Design review of a nanobody against a pyridoxamine 5'-phosphate oxidase N-terminal domain protein

The starting design is a 122-residue nanobody that sets all three CDR loops against its target, a pyridoxamine 5'-phosphate oxidase N-terminal domain-containing protein from Eubacteriales. All structures and changes in binding described here are computed, and none is measured.

Target sequence: MAKIPKEALDVLASPNTLKMLGTVNKAGIPNAAIIATAGAVDEETIVFAELAVKKTKENLLDNKRFTLTVLAPTGEGYQIKGTFQEFQERGPVADAISEKVFAMLKKEIRAAGIGKAEEVYSVSLKNPGAKLA

Starting binder: QVQLAESGGGLVQAGGSLRLSCAASGRTSSPFESGWFRQAPGKERDFVAGILVILGWTYYADSVKGRFTITRDNYKNTLYLQMDSLKPEDTAVYYCKGSYLGRGLRSYYDVWGQGTLVTVSS

Folding the sequences together gives this model.
């Protein structure tokens, strides 16, 4: 398990960032989905909304591996490699995200996905590839 | 246990500005959501502004949109409310609230501050 650095937590908690969730299927074929609803609830735990991203869900249920990449407009960026744990259809985080996604985007979510951080890398334009945790 | 303390209230003329602060103390986990509420005399406590801390998304009651701005300093664990273009109708005791995750992410608890009075004169 990796402890997500404070600077990565701050970028994840910023609203004007690009976030992308990477997964892979059984045949080793990668998938990448843009996901605005991904964040961290603590230094080890990633959460994200399950929207109509069917292939991502299938891959996570099959093999649990994911990457979460976040990039700020400044070029500051991080990639978290992690292990998917579960979807929670109910709960304080799932309910809060669902309420706000519906209010802002008029979209319903089915669950919040929960994952654990394993490794953290810089993908910042000025420091790409450095392992941070 | 987390404790919340508001400050920055006071008397201001209509059209003026105030900035409220809500400092968190105690064990310093971040809330997953926090916000401001207000209660005018004889009224129920009404929502003013909120932030979904884990994503940085802000949202506002219609009555304050465009006039109030909620921000959070995650390093200081401090929530702010910038109140501009104040009206007599904004007179109330303002409370901050933080919602904190319990174990296993399946429960939460709310913490409220004791409130700070804002009076907007005509």
């Amino acid at each position: 398990m990796a402890k997500i650095p404070k600077e990565a937590l701050d970028v994840l908690a910023s609203p004007n960032t690009l976030k992308m969730l990477g997964t892979v299927n059984k045949a080793g074929i990668p998938n990448a989905a843009i996901i605005a609803t991904a964040g961290a609830v603590d230094e080890e735990t990633i959460v994200f909304a399950e929207l109509a991203v069917k292939k991502t869900k299938e891959n996570l249920l099959d093999n649990k591996r994911f990457t979460l990449t976040v990039l700020a407009p400044t070029g500051e960026g991080y990639q978290i490699k992690g292990t998917f744990q579960e979807f929670q259809e109910r709960g304080p985080v799932a309910d809060a995200i669902s309420e706000k996604v519906f209010a802002m985007l008029k979209k319903e979510i089915r669950a919040a996905g929960i994952g654990k951080a394993e490794e953290v890398y810089s993908v910042s334009l000025k420091n790409p590839g450095a392992k941070l945790a | 246990q987390v404790q919340l303390a508001e400050s920055g209230g006071g008397l201001v003329q209509a059209g003026g500005s105030l900035r409220l602060s809500c400092a968190a103390s105690g064990r310093t986990s971040s809330p997953f959501e926090s916000g401001w509420f207000r209660q005018a005399p004889g009224k129920e406590r009404d929502f003013v502004a909120g932030i979904l801390v884990i994503l940085g998304w802000t949202y506002y009651a219609d009555s304050v949109k465009g006039r109030f701005t909620i921000t959070r300093d995650n390093y200081k664990n401090t929530l702010y409310l910038q109140m501009d273009s104040l009206k007599p109708e904004d007179t109330a005791v303002y409370y901050c609230k933080g919602s904190y995750l319990g174990r296993g992410l399946r429960s939460y608890y709310d913490v409220w501050g004791q409130g700070t009075l804002v009076t907007v004169s005509s």

Numbering runs sequentially along each chain and follows no antibody scheme. In CDR1, Phe32 rests on target Pro92 and Ala96, and Glu33 forms a salt bridge with target Lys100, all on one helix. In CDR2, Leu52, Ile54, Leu55, Trp57 and Tyr59 cover that helix and the target stretch from Ala36 to Val41, while Gly56 makes a backbone hydrogen bond with target Ala13. In CDR3, Leu101, Leu105 and Tyr108 share a hydrophobic patch of target Val41, Pro92, Val93 and Ile114, and Arg106 pairs with target Glu86.

Each candidate carries replacements in the binder and is compared with the reference, meaning the best design so far.

1. Phenylalanine in place of Tyr59, isoleucine in place of Leu105 and tyrosine in place of Ser107 leave predicted binding essentially unchanged. Phe59 keeps target Lys100 and adds Ala103 and Met104. Ile105 trades target Val41 for Val93 while holding Ile114, and position 107 still only grazes target Pro92. Similar hydrophobic side chains seem tolerated at 59 and 105. The starting design remains the reference.

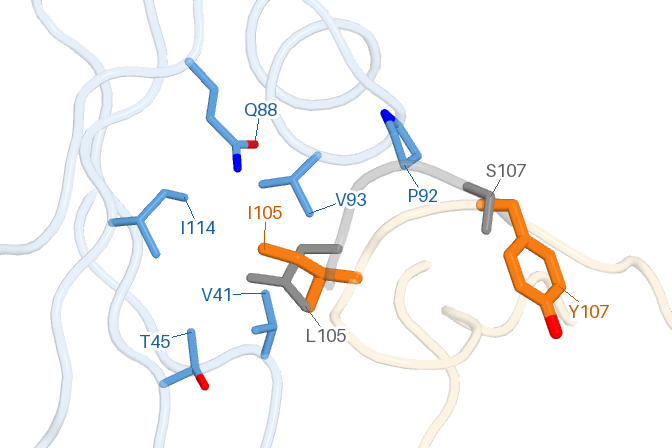
Isoleucine in place of Leu105 and tyrosine in place of Ser107 near target Val41, Pro92, Val93 and Ile114, with old side chains gray, new ones orange and target residues blue. Here and below, any dashes link polar atoms that lie close in one sampled model; the text goes by what most predictions agree on, which may be fewer bonds.

2. With arginine in place of Glu33, tyrosine in place of Trp57 and serine in place of Arg106, predicted binding is greatly reduced. The complex cannot be modelled reliably. The candidate gives up the salt bridges to target Lys100 and Glu86 and shrinks a ring that spans target Ala36 to Met104, so no single cause stands out.

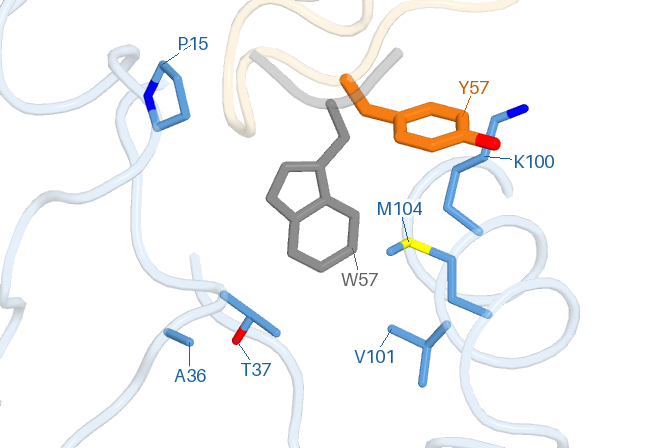
Tyrosine in place of Trp57, with target Thr37, Lys100, Val101 and Met104.

3. Tyrosine in place of Gly56 and alanine in place of Leu105 are predicted to be strongly deleterious. No dependable binding geometry emerges. A bulky ring may not fit where glycine approaches target Ala13, and alanine is probably too short to cover target Val41 and Ile114.

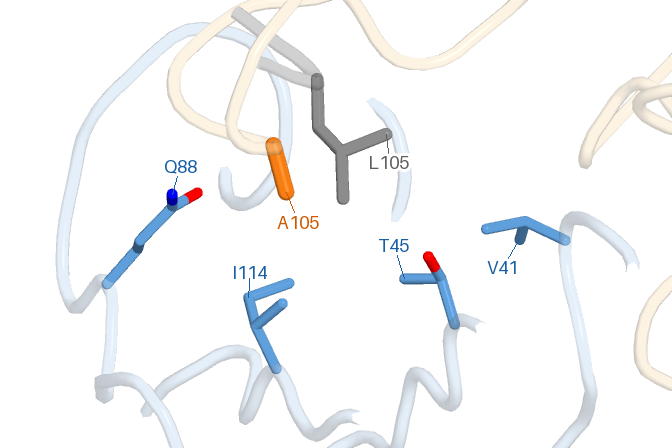
Alanine in place of Leu105, with target Val41, Thr45, Gln88 and Ile114.

4. For valine in place of Leu55, serine in place of Gly56 and asparagine in place of Arg106, the predicted effect is strongly negative. The binder's placement is uncertain. Valine has less reach toward target Thr37 and Ala38, serine may restrict the backbone beside target Ala13, and neutral asparagine cannot form the salt bridge with target Glu86.

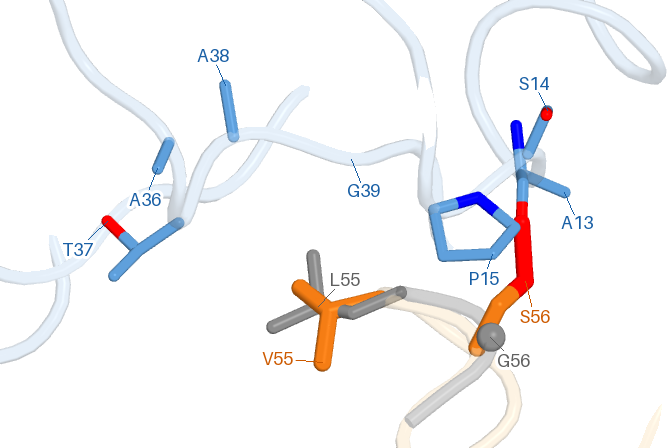
Valine in place of Leu55 and serine in place of Gly56, with target Ala13, Thr37 and Ala38.

5. Threonine in place of Ile54, arginine in place of Tyr59 and isoleucine in place of Leu101 sharply reduce predicted binding. The model finds no convincing arrangement. Plausible costs are a smaller, polar group against target Val41 and Ile97, a positive charge beside target Lys100, and altered branching against target Pro92 and Val93.

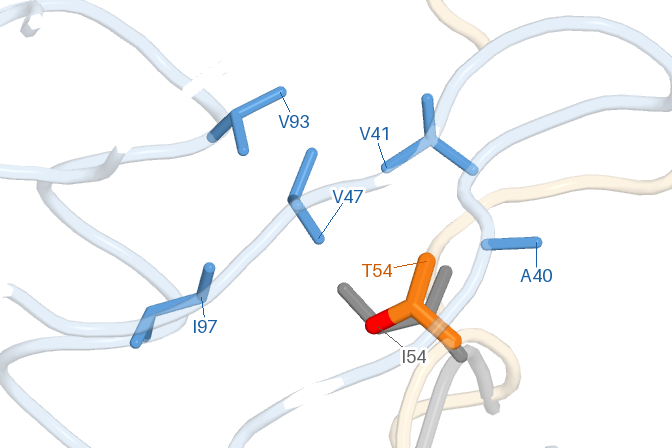
Threonine in place of Ile54, with target Val41, Val93 and Ile97.

6. With tyrosine in place of Ile54 and methionine in place of Leu55, predicted binding is improved. Position 54 leaves target Ile97 and spreads over Leu9, Ala40, Val41 and Asp42. Position 55 moves from target Thr37 and Ala38 to Gly39, Val47 and Ile97. A broad ring on the strand and a flexible chain beside it apparently outweigh the loss of Gly56's hydrogen bond. Both replacements enter the reference.

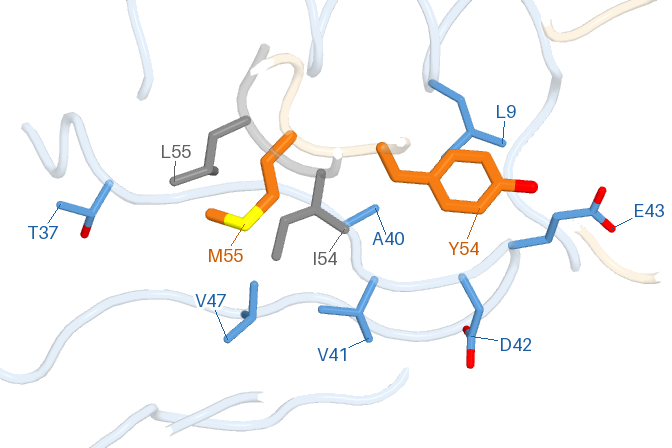
Tyrosine in place of Ile54 and methionine in place of Leu55, with target Leu9, Ala40, Val41, Asp42 and Val47.

7. Tyrosine in place of Glu33, tyrosine in place of Trp57 and glycine in place of Leu105 have a large negative predicted effect. No trustworthy complex results. The salt bridge to target Lys100, the tryptophan's broad coverage of the helix and the side chain on target Ile114 are removed together, so their costs cannot be separated.

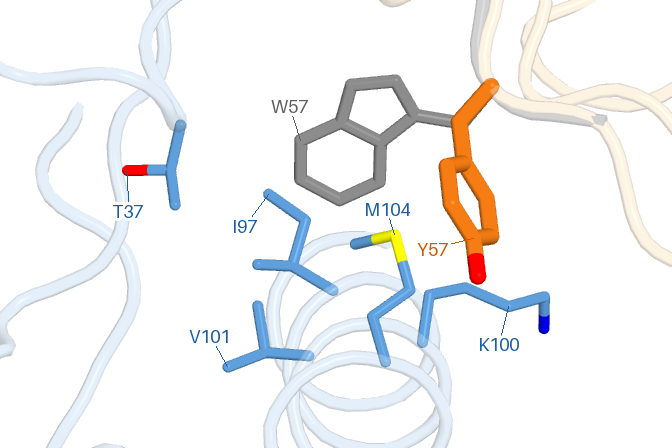
Tyrosine in place of Trp57, laid onto the reference's pose, with target Thr37, Ile97, Lys100, Val101 and Met104.

8. Tyrosine in place of Leu52, leucine in place of Gly56 and methionine in place of Leu105 are predicted to be deleterious. Tyr52 lies on target Ala96 and hydrogen bonds to Glu99, and Leu56 meets target Ala13. However, Met105 exchanges target Ile114 for Thr45, Met55 loses target Val47 and Ile97, and Trp57 loses target Thr37. The added bulk may push CDR2 off its hydrophobic contacts.

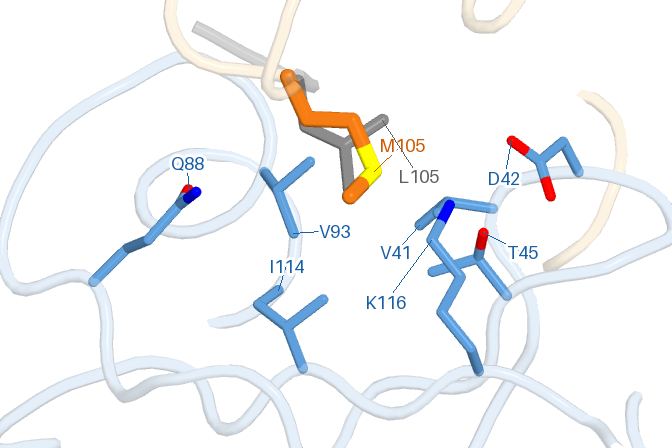
Methionine in place of Leu105, with target Thr45, Val93 and Ile114.

9. Predicted binding falls steeply with methionine in place of Glu33, leucine in place of Tyr54 and alanine in place of Tyr59. Positions 33 and 59 both let go of target Lys100. Leu54 keeps target Ala40 and Asp42 but misses Leu9 and Val41, which suggests that the ring's breadth matters.

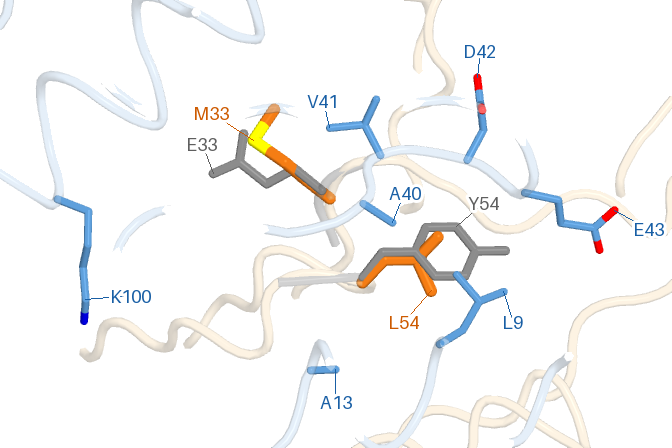
Leucine in place of Tyr54 and methionine in place of Glu33, with target Leu9, Ala40, Val41, Asp42 and Lys100.

10. For arginine in place of Glu33, tyrosine in place of Trp57 and glutamate in place of Arg103, the predicted effect is positive. Tyr57 settles on target Glu99, Lys100 and Ala103, leaving the tryptophan's other partners, and Met55 gains a backbone hydrogen bond to target Lys100. Neither Arg33 nor Glu103 makes a lasting contact, and Tyr59 and Leu105 lose their packing, so the contacts explain the gain only partly. Arg33 and Tyr57 also appear in candidate 2, which points to a dependence on context, perhaps on keeping Arg106 or having Tyr54 and Met55. All three replacements are carried forward.

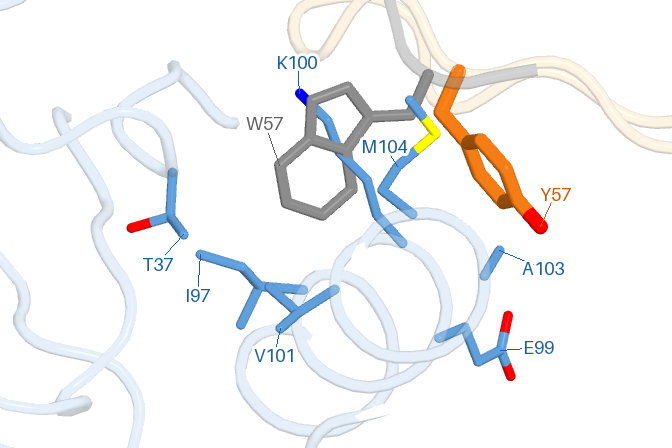
Tyrosine in place of Trp57, with target Thr37, Glu99, Lys100, Ala103 and Met104.

11. Leucine in place of Met55, serine in place of Gly104 and glycine in place of Leu105 are predicted to be highly deleterious. Leu55 keeps the bond to target Lys100 but shifts from Ile97 to Gly39 and Val41. Ser104 loses glycine's backbone hydrogen bond to target Gln88, and Gly105, like the leucine, only brushes the surface. Arg106 stops packing against target Gln88, and Tyr54 leaves target Val41. New hydrogen bonds from Ser30 and Tyr54 to target Glu43 apparently cannot compensate.

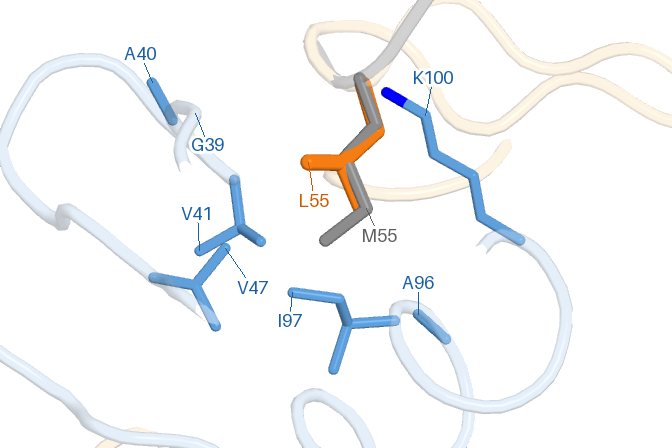
Leucine in place of Met55, with target Gly39, Val41, Ile97 and Lys100.

12. With glutamine in place of Leu101, glutamate in place of Ser107 and glycine in place of Tyr108, predicted binding is much reduced. Gln101 retains target Val41 but loses Pro92 and Val93, while Glu107 and Gly108 only skim target Pro92. Gly104's hydrogen bond also disappears. Uncovering the hydrophobic start of the helix probably costs more than a new salt bridge from Arg33 to target Glu99 returns.

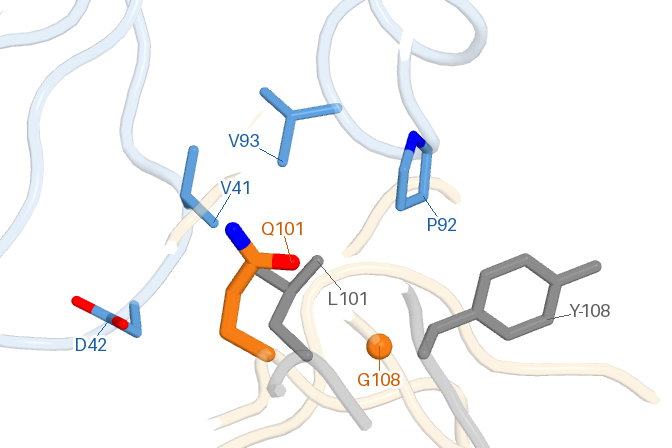
Glutamine in place of Leu101 and glycine in place of Tyr108, with target Val41, Pro92 and Val93.

13. Methionine in place of Ser34, valine in place of Leu52 and serine in place of Tyr108 are predicted to be beneficial. Met34 stays clear of the target, while the smaller Val52 and Ser108 preserve contact with target Ala96 and Pro92, respectively. The gains appear nearby: Phe32 reaches target Val93, and Arg33 lies against target Ala96 and forms a salt bridge with Glu99. Less bulk may let CDR1 settle closer to the helix. This candidate becomes the reference.

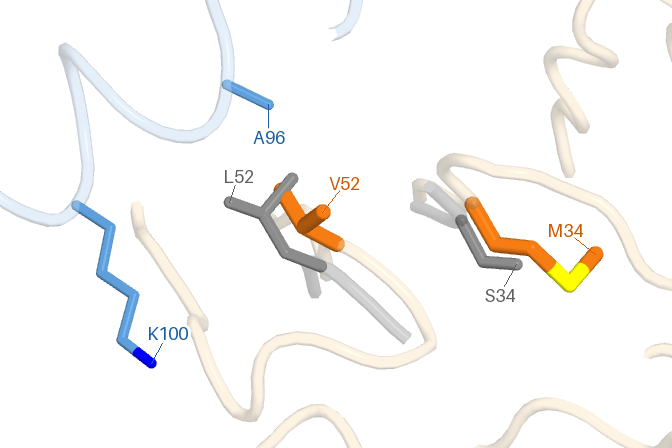
Valine in place of Leu52 and methionine in place of Ser34, with target Ala96 and Lys100.

14. Glycine in place of Ser30, tyrosine in place of Val52 and serine in place of Gly56 greatly reduce predicted binding. Gly30 gives up a faint contact with target Glu43, and Ser56 hydrogen bonds to the backbone of target Ala13. Tyr52 keeps target Ala96 and bonds to Glu99, but Arg33 loses both of those partners and Phe32 loses target Val93. The ring seems to compete with CDR1 for the helix.

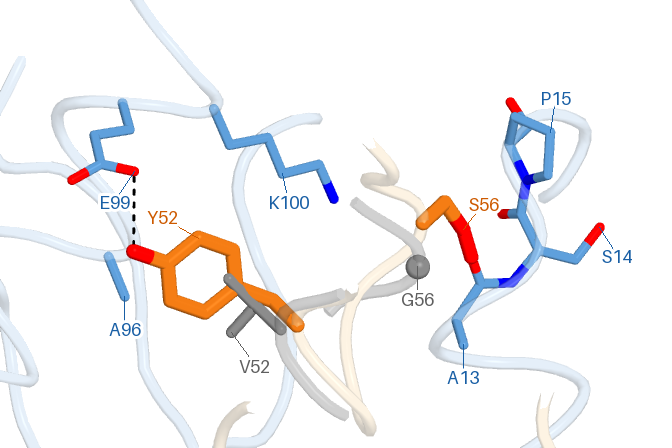
Tyrosine in place of Val52 and serine in place of Gly56, with target Ala13, Ala96 and Glu99.

15. For phenylalanine in place of Tyr54, arginine in place of Leu101 and tyrosine in place of Arg106, the predicted effect is severely negative. No reliable complex is obtained. The candidate removes the hydroxyl that bonds to target Glu43, puts a charge where leucine covers target Pro92 and Val93, and forfeits the salt bridge with target Glu86. Any of these could contribute.

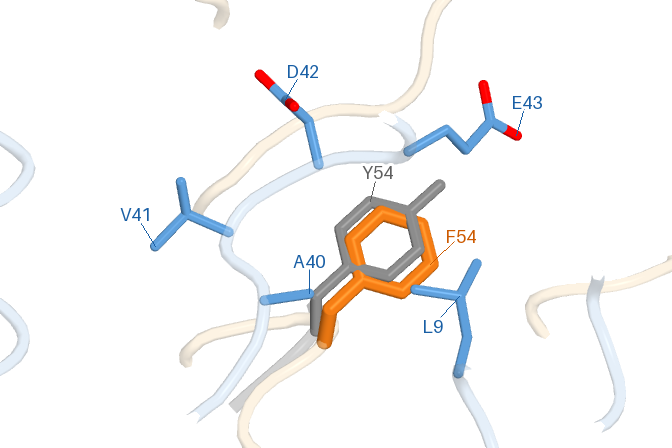
Phenylalanine in place of Tyr54, with target Leu9, Ala40, Val41, Asp42 and Glu43.

The best design overall is candidate 13, which accumulates the replacements of candidates 6, 10 and 13. Its interface is modelled with confidence, and its predicted binding is far better than that of the starting design.

Final binder: QVQLAESGGGLVQAGGSLRLSCAASGRTSSPFRMGWFRQAPGKERDFVAGIVVYMGYTYYADSVKGRFTITRDNYKNTLYLQMDSLKPEDTAVYYCKGSYLGEGLRSSYDVWGQGTLVTVSS

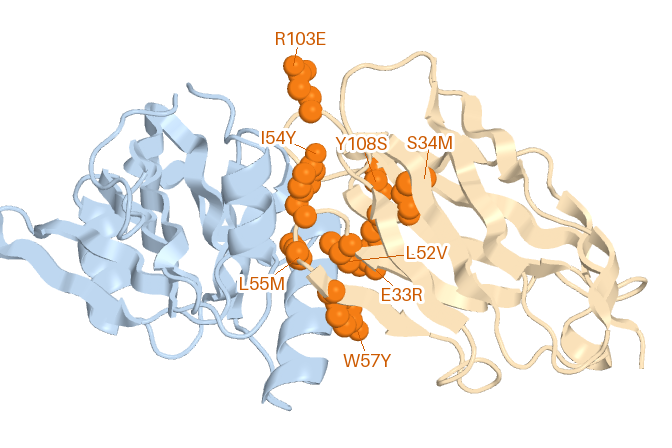
The whole final complex, with the target pale blue, the binder pale orange and side chains that differ from the start as orange spheres.

Because every candidate combines replacements, preferences at single positions are inferences. The predictions favor hydrophobic cover for the target helix: Phe32 and Leu101 on target Pro92 and Val93, and Met55 on target Ala96 and Ile97. Compact side chains such as Val52 and Ser108 suffice alongside. Further along, Arg33 suits target Glu99, and Tyr57 suits target Lys100 and Ala103, at least in this setting. The target segment from Ala40 to Glu43 favors a broad ring with a hydroxyl, as in Tyr54. At the edges, Arg106 supplies a positive charge for target Glu86, Gly104 offers its backbone to target Gln88, and framework Tyr75 rests on target Lys6.

The predictions argue against polar or charged side chains at binder position 101, tyrosine at 52, smaller side chains at 54, trimming Leu105 to alanine or glycine, and replacing Gly56 or Arg106. They also give little reason to add a hydrogen bond at the expense of existing hydrophobic packing.